# Shaping a minibinder against ALKBH2

The binder covers a largely hydrophobic surface of the DNA oxidative demethylase ALKBH2, made of beta strands, their connecting loops and a neighbouring helix. Every structure and outcome described here comes from computational prediction, not measurement.

Target sequence: MLKIFFQVAFGDDGLSYKFSGNCLPSKPWETCPIIFELKKCVESVVGCSFNFVLVNRYKDGSDHMGEHRDDEKELDTQAPIASLSFGAVREFAFRHMDSRGKNAKSNIPKQKIDLYPGSLLLMEYPTNKFWYHSLPARKNVFGVRVNLTFRKMIKL

The starting binder has 67 residues: MRDPYVLRILNGEFFLEVPDDLPEADYEREVRAALRRLFRDIFGDDEGVDDLEIPARPRSRLVRARR

Every replacement is in the binder, and each design is made from the best design so far and compared with it.

## The binder's strands, helix and loops

Binder D3 hydrogen-bonds to target H96, rests against F130 and lies near the like-charged D98. What would you expect from D3->E?

Result: Expect roughly unchanged binding, so D3 stays. E3 only grazes target H96 and W131. Losing the hydrogen bond may be offset by escaping the repulsion, or neither may matter much.

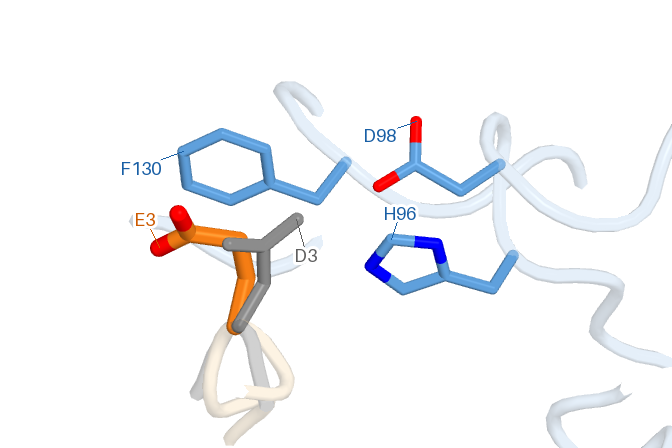
D3->E, with the old side chain in gray, the new one in orange, and target H96, D98 and F130 in blue. Only one of the repeated predictions is pictured each time, with dashes for its possible hydrogen bonds; some don't hold up in repeat predictions, and the text doesn't count them.

Y5, in the binder's first strand, touches target Q111, T127 and W131, while binder loop residue L52 touches target G87, A88 and G143. Does Y5->V + L52->Q sacrifice binding strength?

Result: Yes, predicted strength is sacrificed, and the pair is dropped. The binder cannot be placed reliably. The loss could come from the missing ring, the more polar loop, or both.

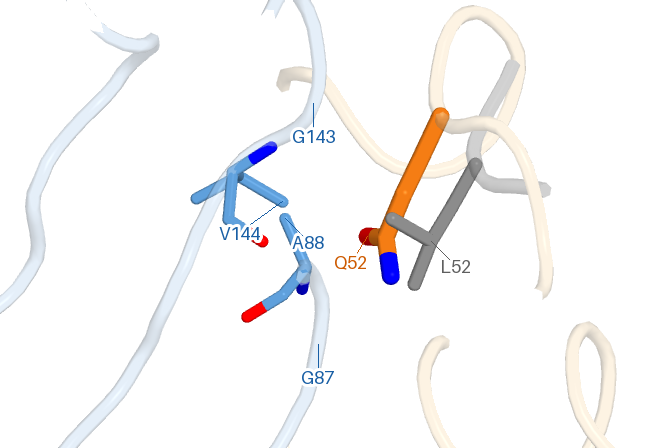
L52->Q beside target G87, A88, G143 and V144.

F43, on the binder's helix, sits against target F6, V55, R57 and V146. Does F43->Q cost anything in binding?

Result: Yes, predicted binding weakens, so F43 stays. The new pose is uncertain, but a polar amide is probably a poor substitute for a ring on this mostly nonpolar patch.

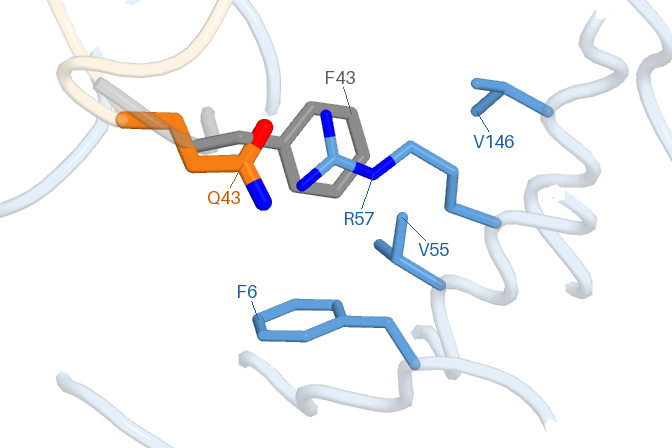
F43->Q laid onto the earlier pose, with target F6, V55, R57 and V146.

F14, in the binder's second strand, contacts target V45 and L120. What would you expect if F14->I were applied?

Result: Expect about the same binding, and F14 is retained. I14 just brushes target V45, which suggests that the ring contributes little in this pose.

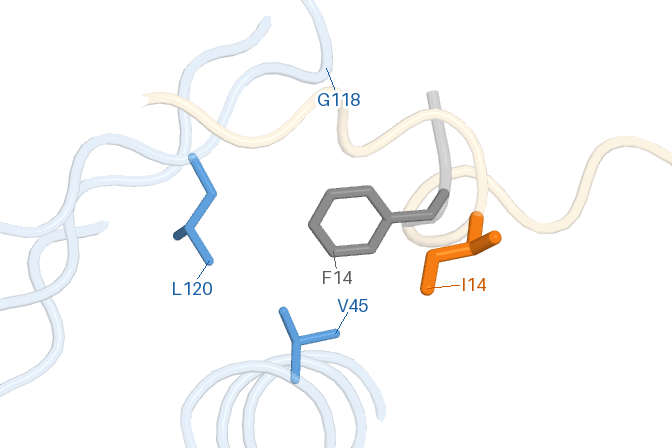
F14->I near target V45, G118 and L120.

Binder helix residue F39 lies on target V144 and V146, and binder loop residue G48 skims that same V144. Does F39->Q + G48->S sacrifice strength?

Result: Yes, computed strength falls, and neither replacement is kept. No dependable pose emerges. Lost hydrophobic packing is a plausible cause, though removing a flexible glycine could also matter.

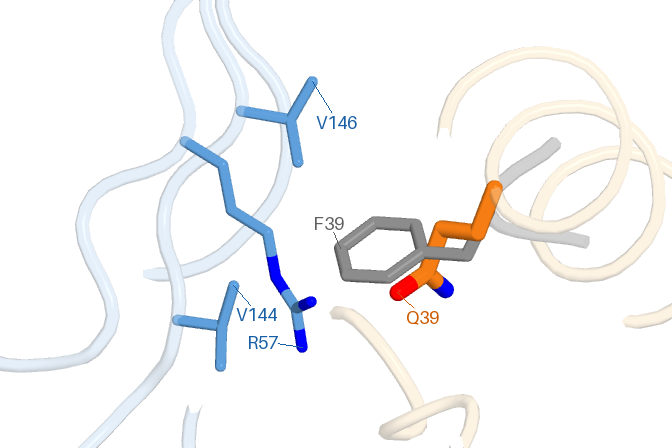
F39->Q with target R57, V144 and V146.

## The target's sheet edge and adjoining face

L7, in the binder's first strand, nestles among target F94, I113, L121 and M123. Does L7->Y cost us any binding?

Result: No, it gains predicted binding and becomes the best design so far. The pose shifts, Y7 finds no steady partner, and binder D3 leaves target H96 and D98. These contacts do not explain the gain.

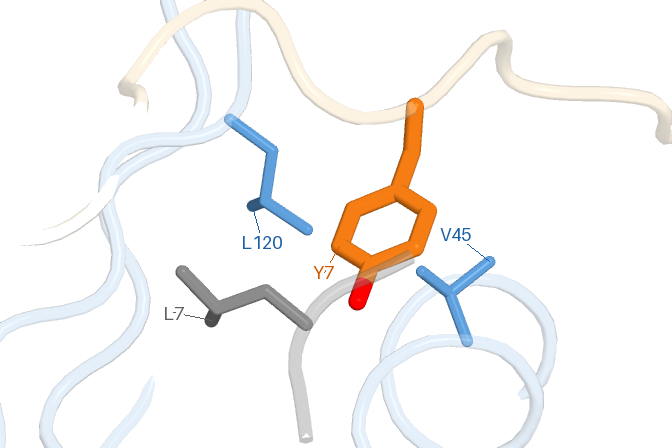
L7->Y, with the old binder laid onto the new pose near target V45 and L120.

Binder loop residue R2 now has no stable contact, while binder F43 still meets target F6, V55, R57 and V146. What would you expect from R2->A + F43->W?

Result: Expect much weaker binding, and the pair is discarded. The prediction settles on no trustworthy pose. Tryptophan may be too bulky for this patch, but its effect cannot be separated from that of losing R2.

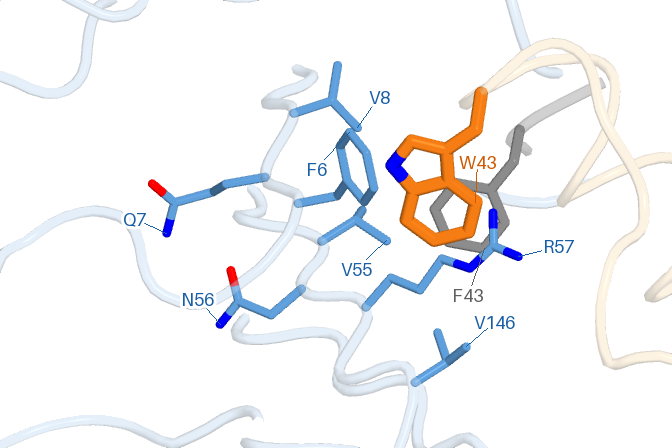
F43->W among target F6, V55, R57, V146 and their neighbours.

Neither D3 in the binder's opening loop nor Y7 in its first strand holds a steady target contact. Does D3->I + Y7->V sacrifice binding strength?

Result: No, predicted strength improves greatly, and both replacements are carried forward. The pose shifts again. I3 covers target C41, V45, L84 and L120, while V7 touches target I113 and L121 and forms backbone hydrogen bonds with L120 and L122. Binder M1 gains target L38 and F86, as binder F15 and L16 leave F86.

Isoleucine probably suits this hydrophobic patch better than a charged aspartate, and valine favors the extended shape needed for strand pairing. Neither replacement can take the credit alone.

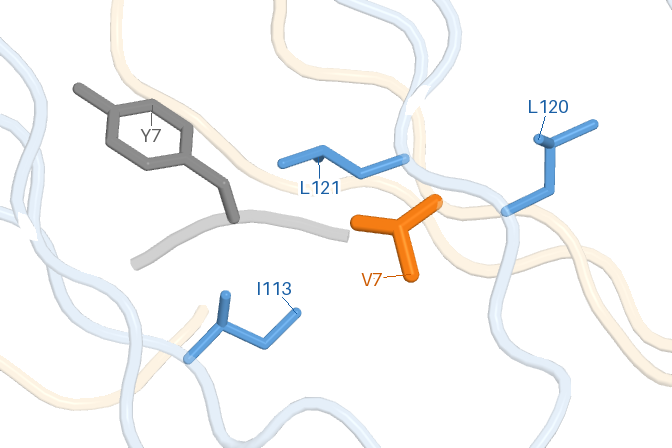
Y7->V, with the old binder laid onto the new pose beside target I113, L120 and L121.

Binder strand residue I9 now touches target F94, M123 and T127, and its backbone hydrogen-bonds to L122 and T127. Does I9->L cost anything in binding?

Result: Yes, much of the predicted binding is lost, so I9 stays. L9 contacts target V45 instead of those partners. Isoleucine branches closer to the backbone than leucine, and that shape may be what seats the strand.

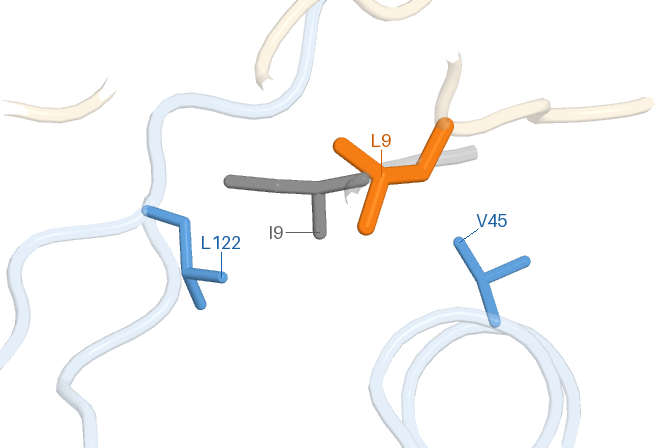
I9->L, with the old binder laid onto the new pose near target V45 and L122.

## The flanking loops and the helix

Binder loop residue E53 makes no lasting contact with the target. What would you expect from E53->P?

Result: Expect stronger binding, probably, and this becomes the best design so far. P53 has no steady contact either. Nearby, binder L52 trades target G87 for G143, and binder I54 leaves target P117. The contacts offer no clear explanation, although proline may stiffen the loop in a useful shape.

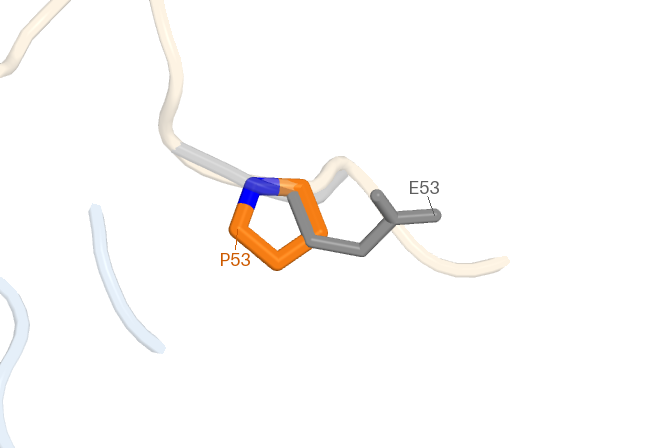
E53->P, with no target residue close enough to draw.

P4, in the binder's opening loop, rests on target G118. Does P4->D sacrifice strength?

Result: Yes, predicted strength drops sharply, and P4 stays. D4 still touches target G118 and even adds a backbone hydrogen bond to it, while binder V6 loses target L122. Proline's rigidity just ahead of the strand may be worth more than the added bond.

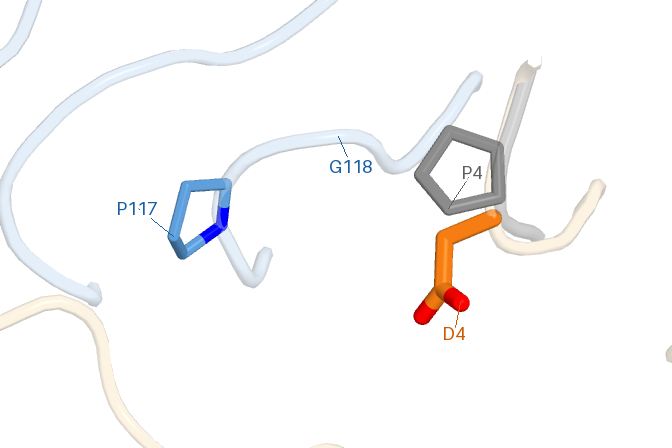
P4->D beside target P117 and G118.

The binder's helix residue L38 fits among the target's I34, I35, L38, F86 and L148. Does L38->W cost us any binding?

Result: Yes, the predicted loss is large, and leucine is retained. The binder adopts a different pose, in which W38 touches only target I34. The pocket is probably too tight for tryptophan's double ring.

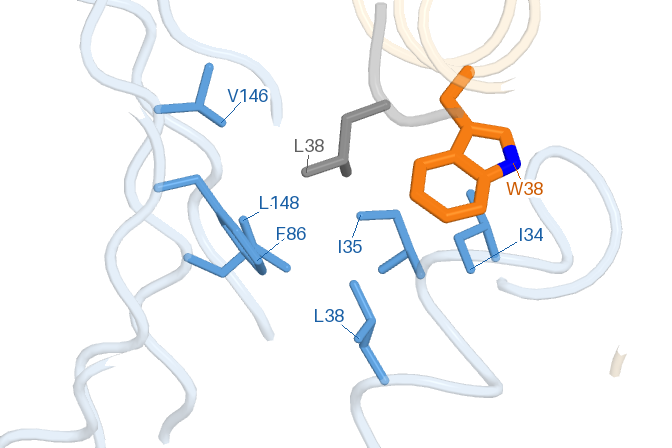
Binder L38->W among target I34, I35, L38, F86, V146 and L148.

## Along the binder's first strand

Binder L10 has no consistent partner on the target. What would you expect if L10->Y were applied?

Result: Expect little change in binding, and L10 stays. Y10 also lacks a steady contact, which probably explains why the larger side chain is tolerated.

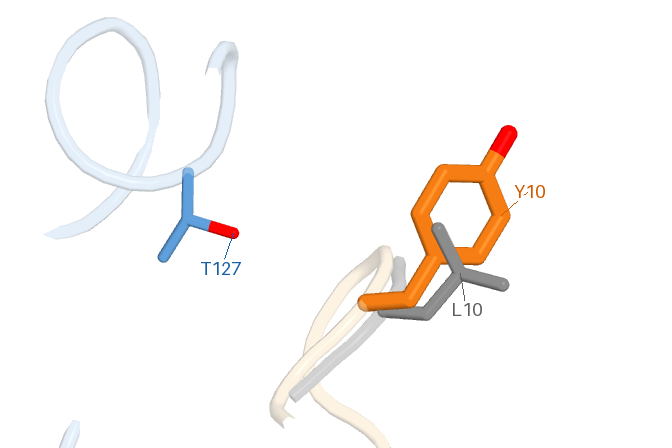
L10->Y near target T127.

Binder V7 touches target I113 and L121 and pairs with the backbone of L120 and L122, while binder loop residue L52 touches target G143. Does V7->L + L52->A sacrifice binding strength?

Result: Yes, modelled strength declines, and the pair is dropped. L7 keeps the same partners, whereas A52 has none. The cause may be the lost loop contact, leucine's weaker preference for strands, or both.

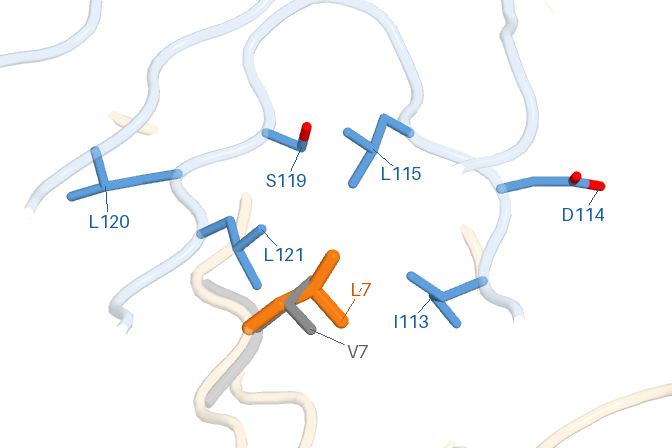
V7->L with target I113, L120, L121 and their neighbours.

With P53 now in the binder, its I9 still lies against target F94, M123 and T127. Does I9->L cost anything in this setting?

Result: Yes, predicted binding again falls steeply, and I9 stays. The pose shifts and L9 has no stable contact. The repeat supports the idea that shape matters here, beyond being hydrophobic.

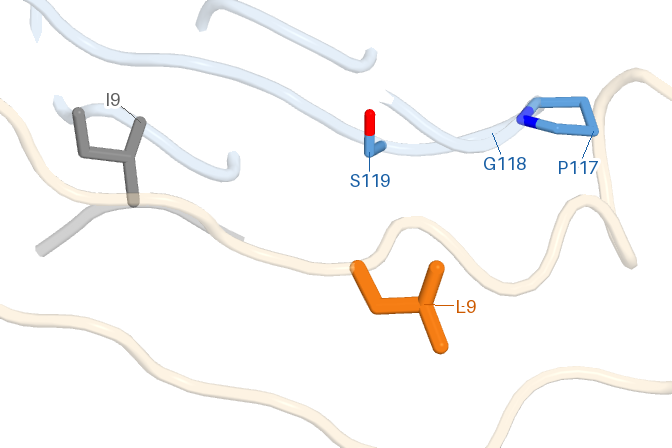
I9->L, with the old binder laid onto the new pose near target P117, G118 and S119.

Binder I3 covers target C41, V45 and L120, and binder V7 sits on target I113 and L121. What would you expect from I3->D + V7->A?

Result: Expect far weaker binding, so neither is kept. D3 has no steady contact, A7 touches target F94 and L121, and binder M1 loses its hold. The strand moves back toward its starting arrangement, with binder R8 paired to target L122. A charge at position 3 and a smaller side chain at 7 probably remove support for the newer pose, in unknown shares.

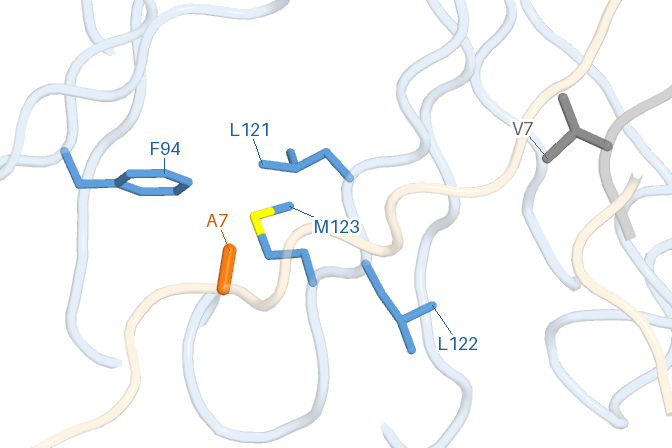
V7->A, with the old binder laid onto the new pose beside target F94, L121, L122 and M123.

Binder I9 meets target F94, M123 and T127, while L16 in the binder's second strand only grazes target I113. Does I9->L + L16->R sacrifice strength?

Result: Yes, a great deal of predicted strength is sacrificed, and the pair is discarded. In a shifted pose, L9 merely brushes target Y116 and S119. R16 forms a salt bridge with target E37 and touches C41. Since I9->L alone is very costly, it is the likely cause, and the salt bridge does not rescue the design.

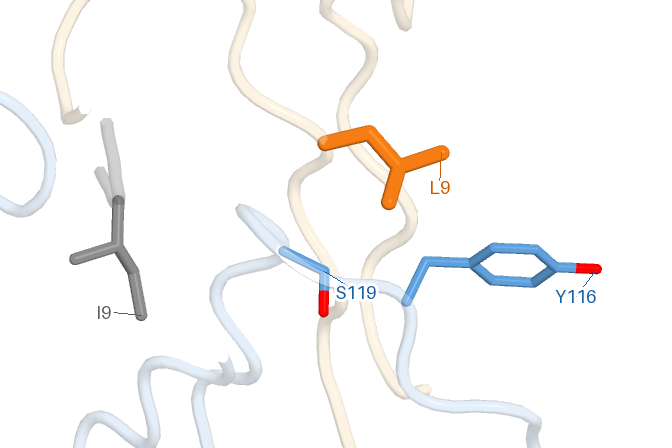
I9->L, with the old binder laid onto the new pose near target Y116 and S119.

Binder Y5 now lies against target Y116 and S119, hydrogen-bonds to the backbone of Y116, and pairs backbone to backbone with L120. Does Y5->V cost us any binding?

Result: Yes, the computed loss is large, and Y5 stays. V5 keeps target S119 and the backbone pairing but loses both interactions with target Y116. Valine has neither the ring nor the hydroxyl, so tyrosine's reach and hydrogen bonding probably matter here.

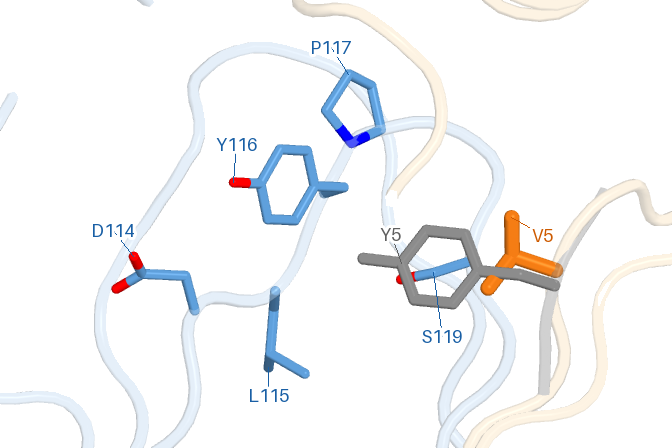
Y5->V beside target D114, L115, Y116, P117 and S119.

Binder V7 rests on target I113 and L121, and binder helix residue D41 touches target I34. What would you expect from V7->D + D41->H?

Result: Expect much weaker binding, and neither replacement is kept. The pose is different, with D7 still bonded to the backbone of target L122 but close to the like-charged E124. H41 still touches target I34. A charge at the hydrophobic strand position is the likelier culprit, though it is not tested alone.

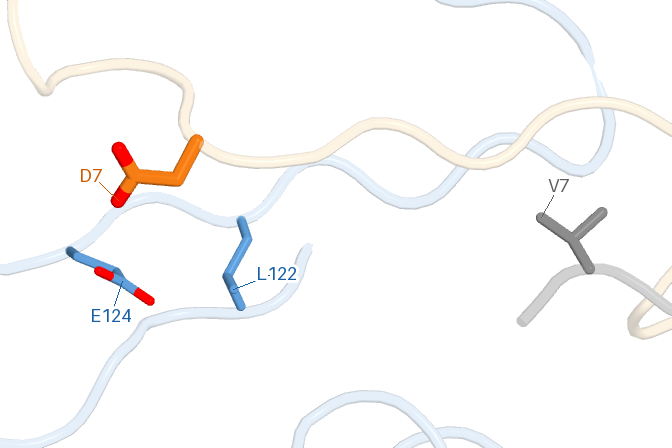
V7->D, with the old binder laid onto the new pose near target L122 and E124.

## The whole interface

The best design overall differs from the start by D3->I + L7->V + E53->P and is predicted to bind far better.

Its sequence: MRIPYVVRILNGEFFLEVPDDLPEADYEREVRAALRRLFRDIFGDDEGVDDLPIPARPRSRLVRARR

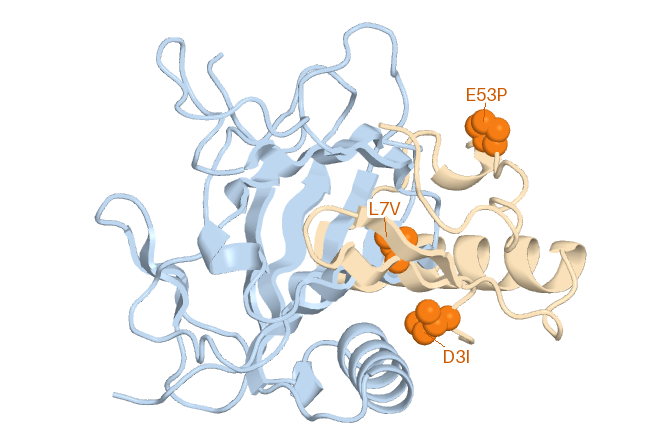
The final complex, with the target in pale blue, the binder in pale orange, and side chains that differ from the start as orange spheres.

What does this target want from a binder? The predictions favor a strand paired with the backbone of target L120 and L122. That strand carries tyrosine at position 5 to reach target Y116, valine at 7 against target I113 and L121, and isoleucine at 9 against target F94, M123 and T127. Ahead of it, a hydrophobic residue at 3 covers target C41, V45 and L120, although the support for I3 and V7 comes only from paired replacements.

On the binder's helix, the predictions favor leucine at 38 for the pocket around target I34 and F86, and phenylalanine at 43, and probably at 39, against target R57 and V146. In the binder's loops they favor proline at 4 and 53, perhaps for stiffness, while strand position 10 accepts either leucine or tyrosine.

They argue against leucine at 9, valine at 5, aspartate at 4, tryptophan at 38 and glutamine at 43, and less directly against acidic residues at 3 and 7. On this surface, hydrophobic side chains of well-matched size and shape appear to count for more than an added hydrogen bond or salt bridge.